Engineer: A tryptophan with arginines close by marks this site on a bacterial GIY-YIG nuclease family protein, where helices lie beside a strand. Our binder is a nanobody.

The target sequence is: MKRPVIYILSNERNTVLYIGVTSNLIQRVYQHKHKTIRGFSAKYNLTKLVYFETFDDMDNAITREKRLKQWHRRWQERLIGEMNPDWRDLYFDII

The starting nanobody is: EVKLVESGGGLVQPGGSLRLSCAASGGIFSLAVFGWYRQTPGKQRDLVADINRFGDTFYGDSVKGRFTISRDNTKNTVYLQMNSLKPEDTAVYYCARVDSVRVGVFLKISIYWGQGTQVTVSS

Here is the predicted structure of the unmutated complex.
Amino acid sequence: MKRPVIYILSNERNTVLYIGVTSNLIQRVYQHKHKTIRGFSAKYNLTKLVYFETFDDMDNAITREKRLKQWHRRWQERLIGEMNPDWRDLYFDII
Amino acid sequence: EVKLVESGGGLVQPGGSLRLSCAASGGIFSLAVFGWYRQTPGKQRDLVADINRFGDTFYGDSVKGRFTISRDNTKNTVYLQMNSLKPEDTAVYYCARVDSVRVGVFLKISIYWGQGTQVTVSS
Repeated sequence: MKRPVIYILSNERNTVLYIGVTSNLIQRVYQHKHKTIRGFSAKYNLTKLVYFETFDDMDNAITREKRLKQWHRRWQERLIGEMNPDWRDLYFDII
Repeated sequence: EVKLVESGGGLVQPGGSLRLSCAASGGIFSLAVFGWYRQTPGKQRDLVADINRFGDTFYGDSVKGRFTISRDNTKNTVYLQMNSLKPEDTAVYYCARVDSVRVGVFLKISIYWGQGTQVTVSS
């Protein structure tokens, strides 16, 4: 059974972030990398998976996503850096 | 077992003050993120304030300057000081605890909720 996942994408230079939620992380990141999702992430070429976290419950994931989008950028960068200090593309770790 | 118990709610007149407490047990208090949320009937829970393990705080726009979240790691308790209360602050207030645990290559997030405490602001 697929779990709710919050993920963060960045551009190559890590200057723009996108926060999303999905029940299928691999498929969703693949869609971003191949530009089959229109909108903000395609506009800014946001294809590097820099962070993700899993949940048991979609309502909690949605609550968390909304909260993360309200965070100051400094908090978002600290969150990413604690688990991915090199800001590597984590997609290749999950496929 | 993680357990959260809110207290300090009640009836207060506009302009008044209340201090909510959230006593937490289970897990490691100093590593968790805590927040206060509020809910009125028929609506989703709204974020009021949260505080991370480093003491950084965030406030919803409607409560900025009036409410203060704090934590006391020696008493395992989170507080919400509510000043200049308004009728629109009337709600059930919930304490939330956010734990994160690394499981293999994944970070798993669990959110725990208290049972809530009623705050009513009316003349």

Analyst: Every structure and binding effect we discuss is a computational prediction, with no laboratory measurement behind it. Each variant is made from the baseline, the best design so far, and compared with it.

Engineer: What does F58Y do, in the binder's CDR2?

Analyst: Phe58 rests against the target's Arg67, Gln70 and Trp75. The variant scores about level with the baseline, so phenylalanine stays. Tyrosine meets the same three residues, which suggests that the ring does the work and the hydroxyl adds little.

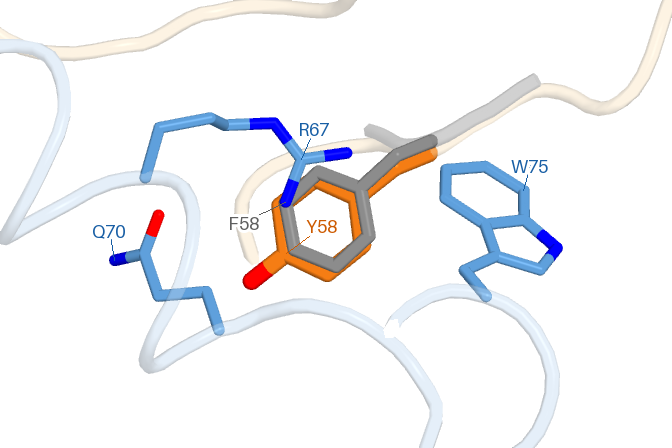
F58Y beside target Arg67, Gln70 and Trp75, with the old side chain gray, the new one orange and target residues blue. Only one of the repeated predictions is pictured each time, with dashes for its possible hydrogen bonds; the text counts only contacts that most of the models share.

Engineer: And K108R, in CDR3?

Analyst: Lys108 forms a salt bridge with target Asp56 while sitting near the like charge of target Arg3. There is no real change in rank, and lysine remains. Arginine is still near Arg3 but lacks the bridge, and binder Phe58 and Phe106 lose touch with target Arg67 and Thr54, respectively. Keeping a positive charge may matter more than that particular bridge.

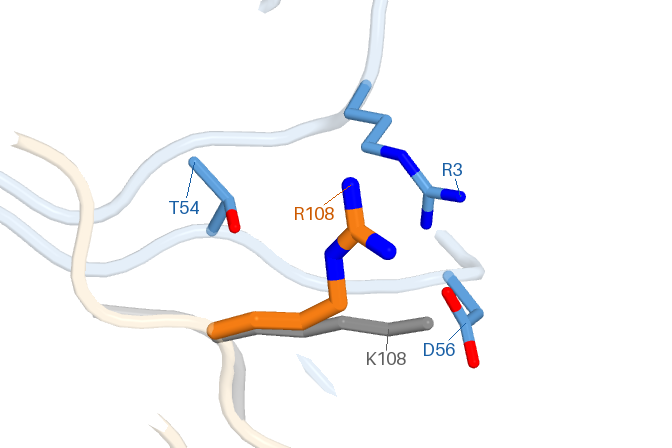
K108R with target Arg3, Thr54 and Asp56.

Engineer: What about F58N?

Analyst: This replaces the ring lying against target Arg67, Gln70 and Trp75 with a small amide. It scores below the baseline. The variant has no reliable modelled pose, so lost packing is only a plausible explanation.

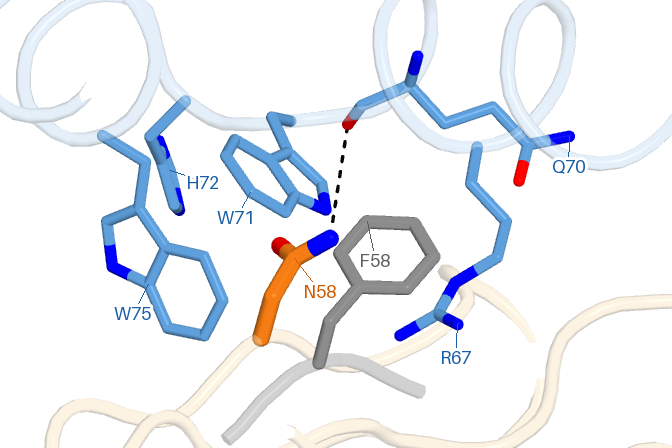
F58N with target Arg67, Gln70, Trp71, His72 and Trp75.

Engineer: How do F54W and L107A fare together?

Analyst: In CDR2, Phe54 lies against target Arg78 and Glu82. In CDR3, Leu107 touches target Tyr51, Glu53 and Met83, and its backbone hydrogen-bonds to Thr54 on the target strand. The pair scores far above the baseline and is carried forward.

Trp54 keeps the same partners. Ala107 gives up the leucine's packing but makes backbone-to-backbone hydrogen bonds with both Phe52 and Thr54 of the target. Binder Arg102 gains hydrogen bonds to the backbone of target Glu82 and Met83, and binder Val105 meets Phe52, although binder Phe58 leaves target Trp75. A smaller side chain may let CDR3 settle along the strand, but neither mutation can be credited separately.

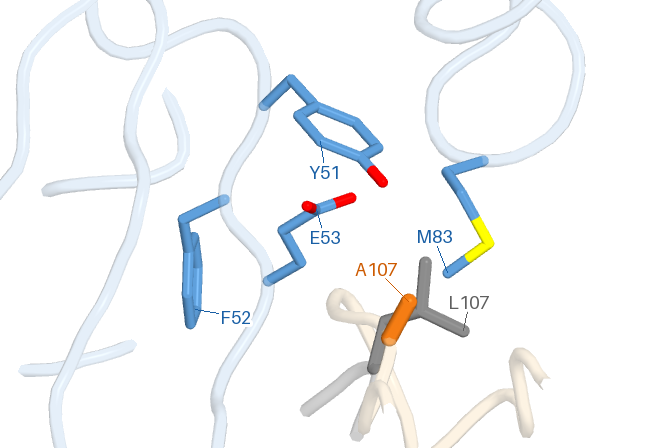
L107A with target Tyr51, Phe52, Glu53 and Met83.

Engineer: What happens with D56E on the binder?

Analyst: The binder's Asp56, in CDR2, touches target Trp75 and forms a salt bridge with target Arg78. Glutamate scores above it and joins the baseline. The contacts are the same, so they don't explain the gain, though an extra methylene may let the carboxylate reach the arginine more comfortably.

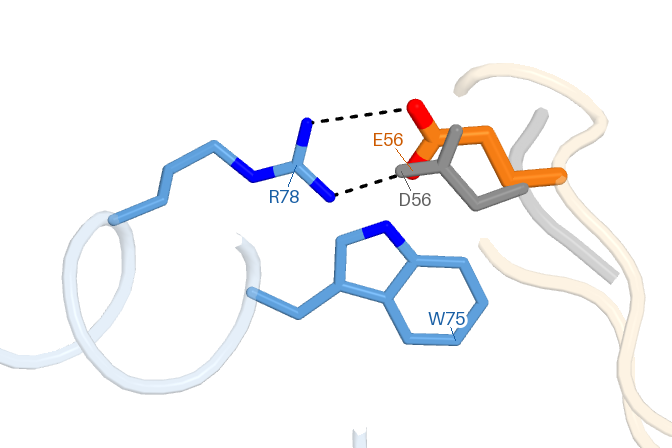
D56E with target Trp75 and Arg78.

Engineer: And V98A, in CDR3?

Analyst: Val98 only grazes target Arg64. The variant scores far below the baseline. Alanine grazes it too, while binder Trp54 and Ile111 pick up contacts with target Glu82 and Phe55, respectively. None of that accounts for the drop. Perhaps valine supports the shape of the loop from within.

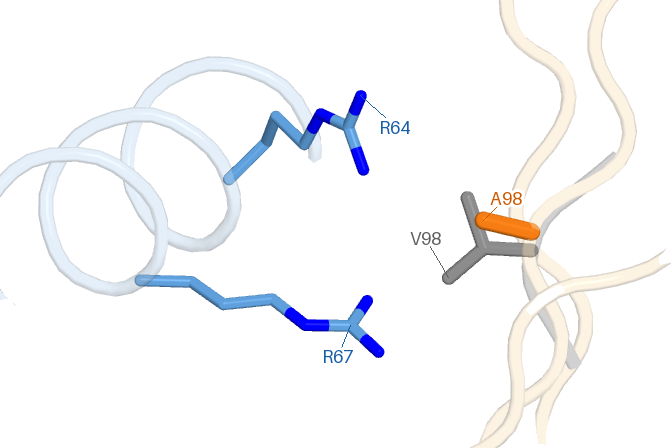
V98A with target Arg64 and Arg67.

Engineer: Suppose A107L comes with I111V.

Analyst: Ala107 pairs its backbone with target Phe52 and Thr54, and Ile111, also in CDR3, leans on target Asn60. This combination scores far below the baseline and yields no dependable pose. Leucine might crowd the strand pairing, or valine might fall short of Asn60, but the two effects can't be separated.

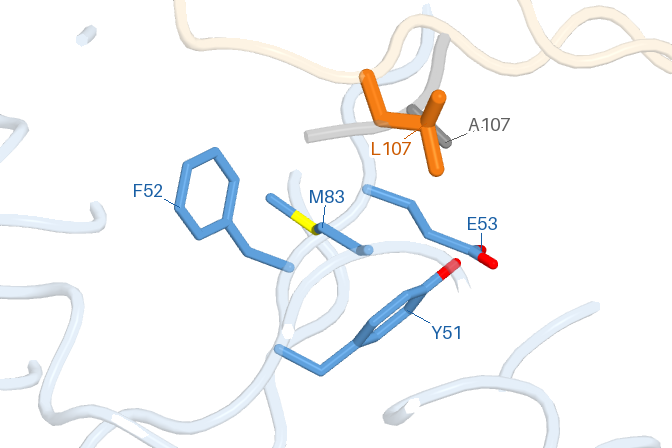
A107L with target Tyr51, Phe52, Glu53 and Met83.

Engineer: Where does F106M land?

Analyst: Phe106 in CDR3 covers Phe52 and Thr54 on the target strand. Methionine scores below it. Both contacts survive, and binder Ala107 gains one with target Glu53. A flat, rigid ring probably suits this surface better than a flexible chain does.

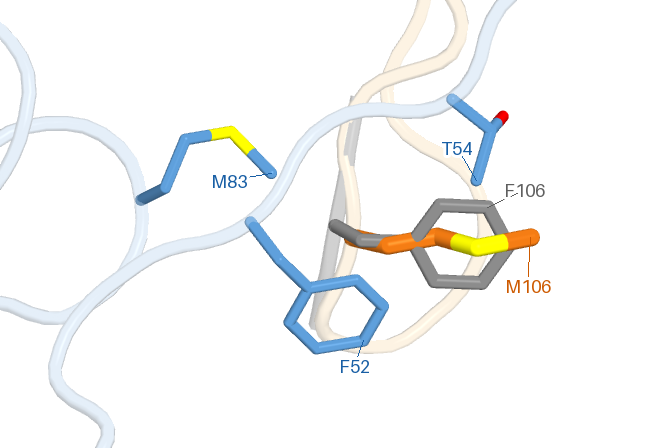
F106M with target Phe52, Thr54 and Met83.

Engineer: What about R53H plus E56S, both in CDR2?

Analyst: In this baseline, Arg53 just brushes target Glu82, while Glu56 touches target Trp75 and pairs with target Arg78. The variant scores below the baseline. His53 still brushes Glu82 and Ser56 still meets Trp75, but the salt bridge to Arg78 is gone. That loss is a likely contributor, although the histidine could also play a part.

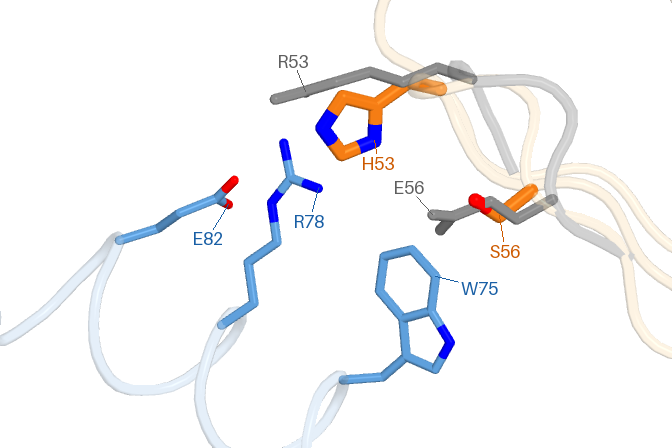
E56S and R53H with target Trp75, Arg78 and Glu82.

Engineer: And R53P with I109L?

Analyst: Arg53 has that marginal contact with target Glu82. Ile109 in CDR3 sits against target Glu53 and Phe55 and shares a backbone hydrogen bond with target Thr54. Together the mutations score far below the baseline, and the binder can't be placed with confidence. Proline may distort CDR2, and leucine's different branching may fit the strand poorly. Either or both could be responsible.

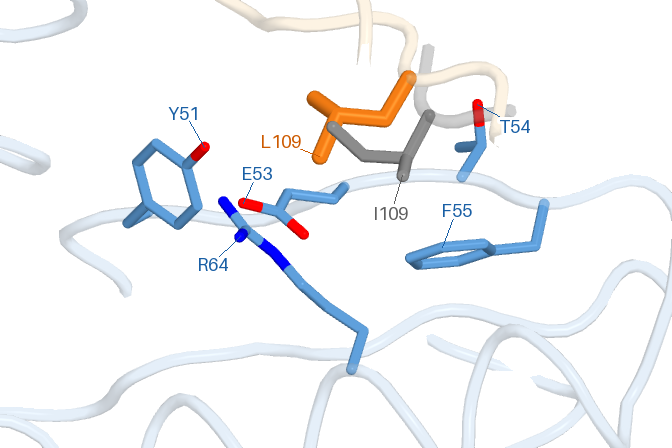
I109L with target Tyr51, Glu53, Thr54, Phe55 and Arg64.

Engineer: How does R102F compare?

Analyst: Arg102 in CDR3 hydrogen-bonds to the backbone of target Glu82 and Met83 and lies against Met83. Phenylalanine scores far below the baseline. Its ring hardly reaches Glu82. Elsewhere, binder Asp50 gains a hydrogen bond to target Trp71, and binder Phe58 trades target Arg67 for His72 and Trp75. The likely cost is that phenylalanine has no side-chain donors to offer the target's backbone carbonyls.

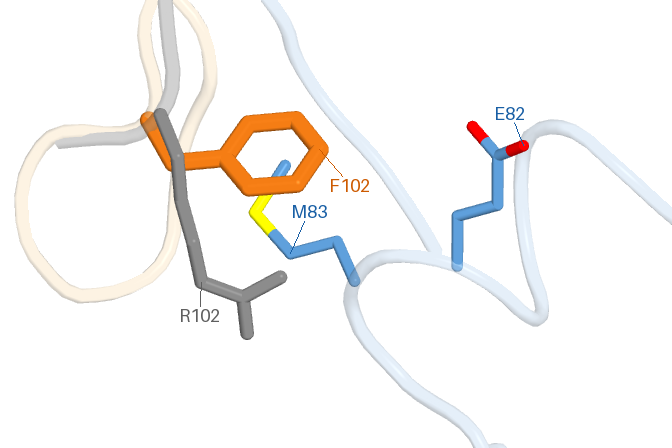
R102F with target Glu82 and Met83.

Engineer: What does I111D do?

Analyst: Ile111 rests on Asn60 in a target helix. With aspartate there, the design scores far below the baseline. No trustworthy pose emerges, but placing a charge where a hydrophobic side chain packs would be expected to carry a desolvation cost.

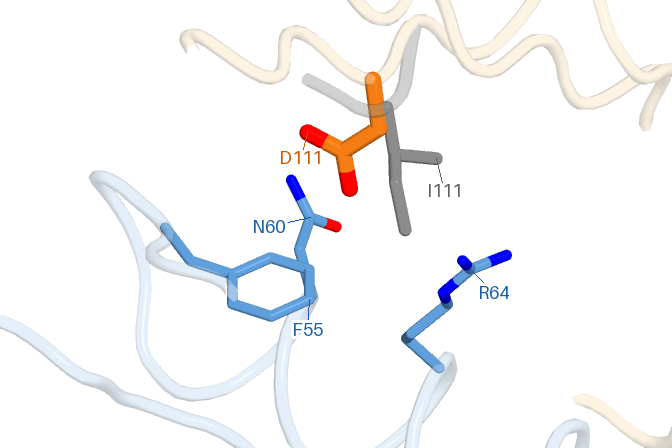
I111D laid onto the earlier design's pose, with target Phe55, Asn60 and Arg64.

Engineer: Back in CDR2, what about F58Q?

Analyst: Phe58 now touches target Arg67 and Gln70. The variant scores below the baseline. Glutamine instead meets target Trp71 and Trp75 and hydrogen-bonds to the backbone of target His72. With tyrosine level and both amides lower, this position appears to prefer an aromatic ring, even over a new hydrogen bond.

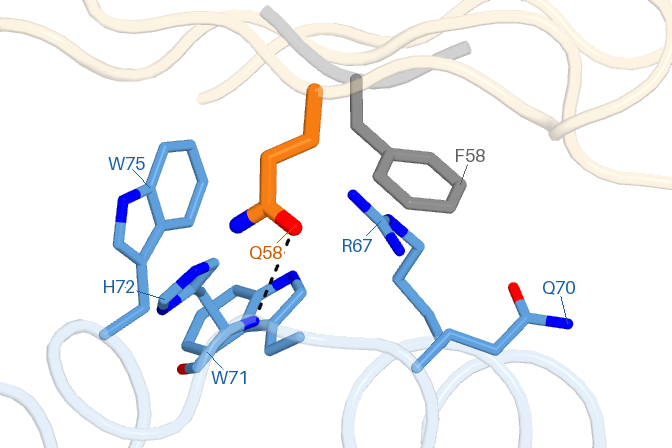
F58Q with target Arg67, Gln70, Trp71, His72 and Trp75.

Engineer: And K108L?

Analyst: Lys108 bridges to target Asp56, close to target Arg3. Leucine scores far below the baseline. It only skims Arg3 and Thr54 of the target. Binder Asp50 gains a hydrogen bond to target Trp71 and binder Asn52 meets target Trp75, while binder Phe58 leaves target Arg67. Since arginine holds level without the bridge, losing the positive charge seems a better explanation than losing the bridge alone.

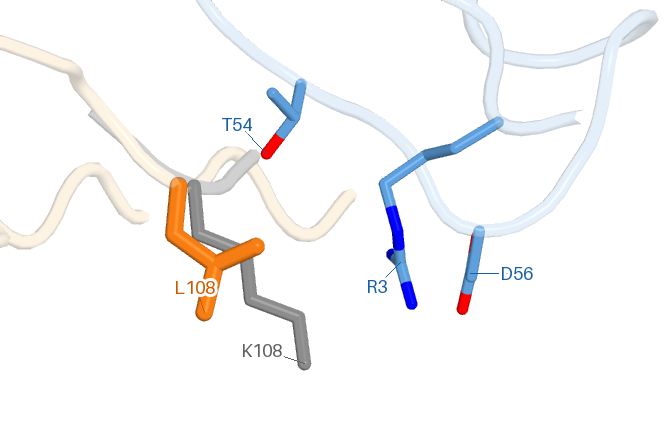
K108L with target Arg3, Thr54 and Asp56.

Engineer: How does E56W fare?

Analyst: Binder Glu56 lies against target Trp75 and offsets the charge of target Arg78. This variant scores far below the baseline. Tryptophan touches both but cannot form a salt bridge, and the binder's framework Trp113 loses its hydrogen bond to target Asn60 and its contact with target Thr63. Extra bulk seems a poor substitute for charge here, and it may shift the whole binder.

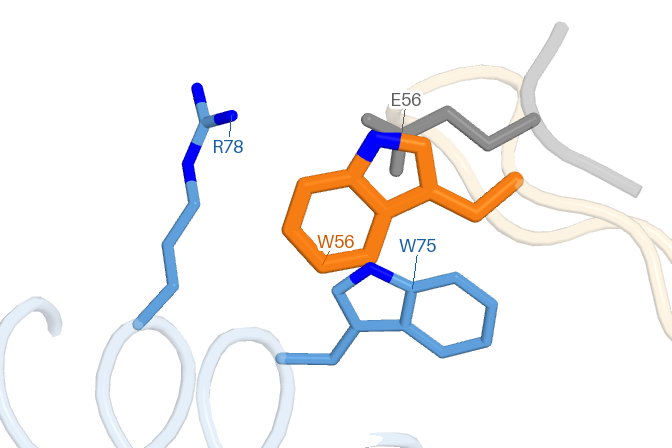
E56W with target Trp75 and Arg78.

Engineer: What about D50E?

Analyst: Asp50 in CDR2 sits against target Arg67 and forms a salt bridge with it. The variant scores above the baseline and takes its place. Glu50 keeps the bridge and adds a hydrogen bond to target Trp71. Binder Glu56 gains a bridge to target Arg74, while binder Trp54 and Phe58 gain packing against target Glu82 and Trp75, respectively. The longer side chain probably helps seat CDR2 against the helices.

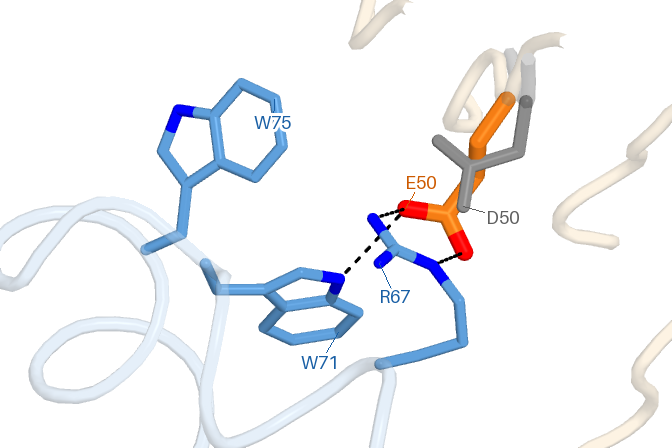
D50E with target Arg67, Trp71 and Trp75.

Engineer: And E56Q on that baseline?

Analyst: Glu56 now bridges target Arg74 and Arg78, and both touches and hydrogen-bonds to target Trp75. Glutamine scores far below it. Gln56 still meets Trp75 and hydrogen-bonds to Arg78, but both salt bridges disappear, and binder Trp54 loses target Glu82. Because the two side chains are nearly the same size, this points to negative charge as the feature that matters.

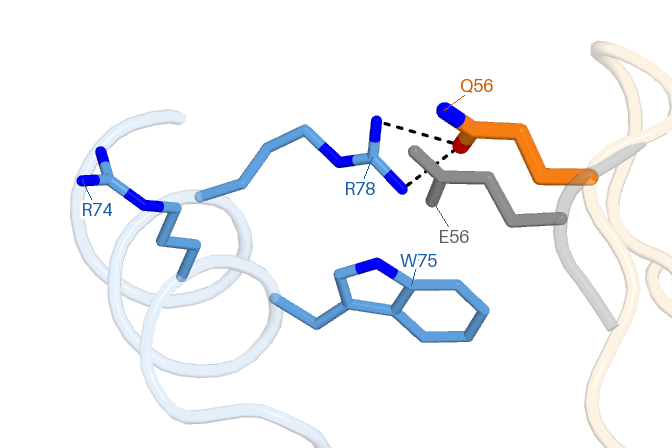
E56Q with target Arg74, Trp75 and Arg78.

Engineer: What does V105I change?

Analyst: Val105 in CDR3 touches target Phe52 and Asp93. The variant scores about the same as the baseline, so valine stays. Isoleucine has the same partners, and its extra carbon apparently finds little more to cover.

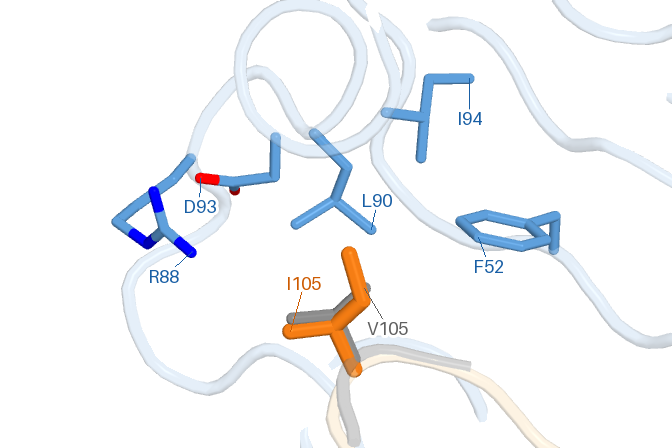
V105I with target Phe52, Arg88, Leu90, Asp93 and Ile94.

Engineer: Which design is best overall?

Analyst: The one carrying D50E, F54W, D56E and L107A. It scores far above the start, and its interface is predicted with confidence.

Its sequence is: EVKLVESGGGLVQPGGSLRLSCAASGGIFSLAVFGWYRQTPGKQRDLVAEINRWGETFYGDSVKGRFTISRDNTKNTVYLQMNSLKPEDTAVYYCARVDSVRVGVFAKISIYWGQGTQVTVSS

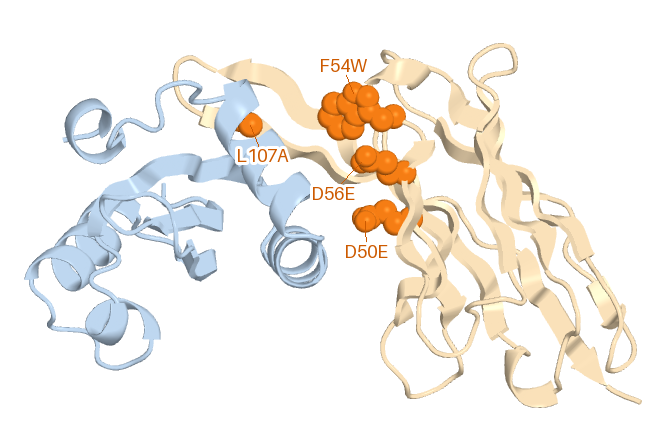
The whole final complex, with the target pale blue, the binder pale orange and side chains that differ from the start as orange spheres.

Engineer: So what does this target want from a binder?

Analyst: Against the target's arginine-rich helices, the predictions favor long acidic side chains and aromatic rings in CDR2. Glu50 reaches target Arg67 and Trp71, and Glu56 pairs with target Arg74 and Arg78 beside Trp75. Position 58 suits phenylalanine or tyrosine. Tryptophan at 54 is favored together with alanine at 107, though their separate shares are unknown.

Along the target strand, they favor backbone pairing through binder Ala107 and Ile109, with a ring at 106, valine or isoleucine at 105, and a positive charge at 108. Binder Arg102 supplies hydrogen bonds to the target backbone, Ile111 covers target Asn60, and Val98 is worth keeping despite its slight contact.

The predictions argue against a neutral residue at binder position 56, an amide at 58, hydrophobic replacements at 102 or 108, a smaller residue at 98 and an acid at 111. They also disfavor R53P with I109L, and A107L with I111V, although those are judged only as pairs.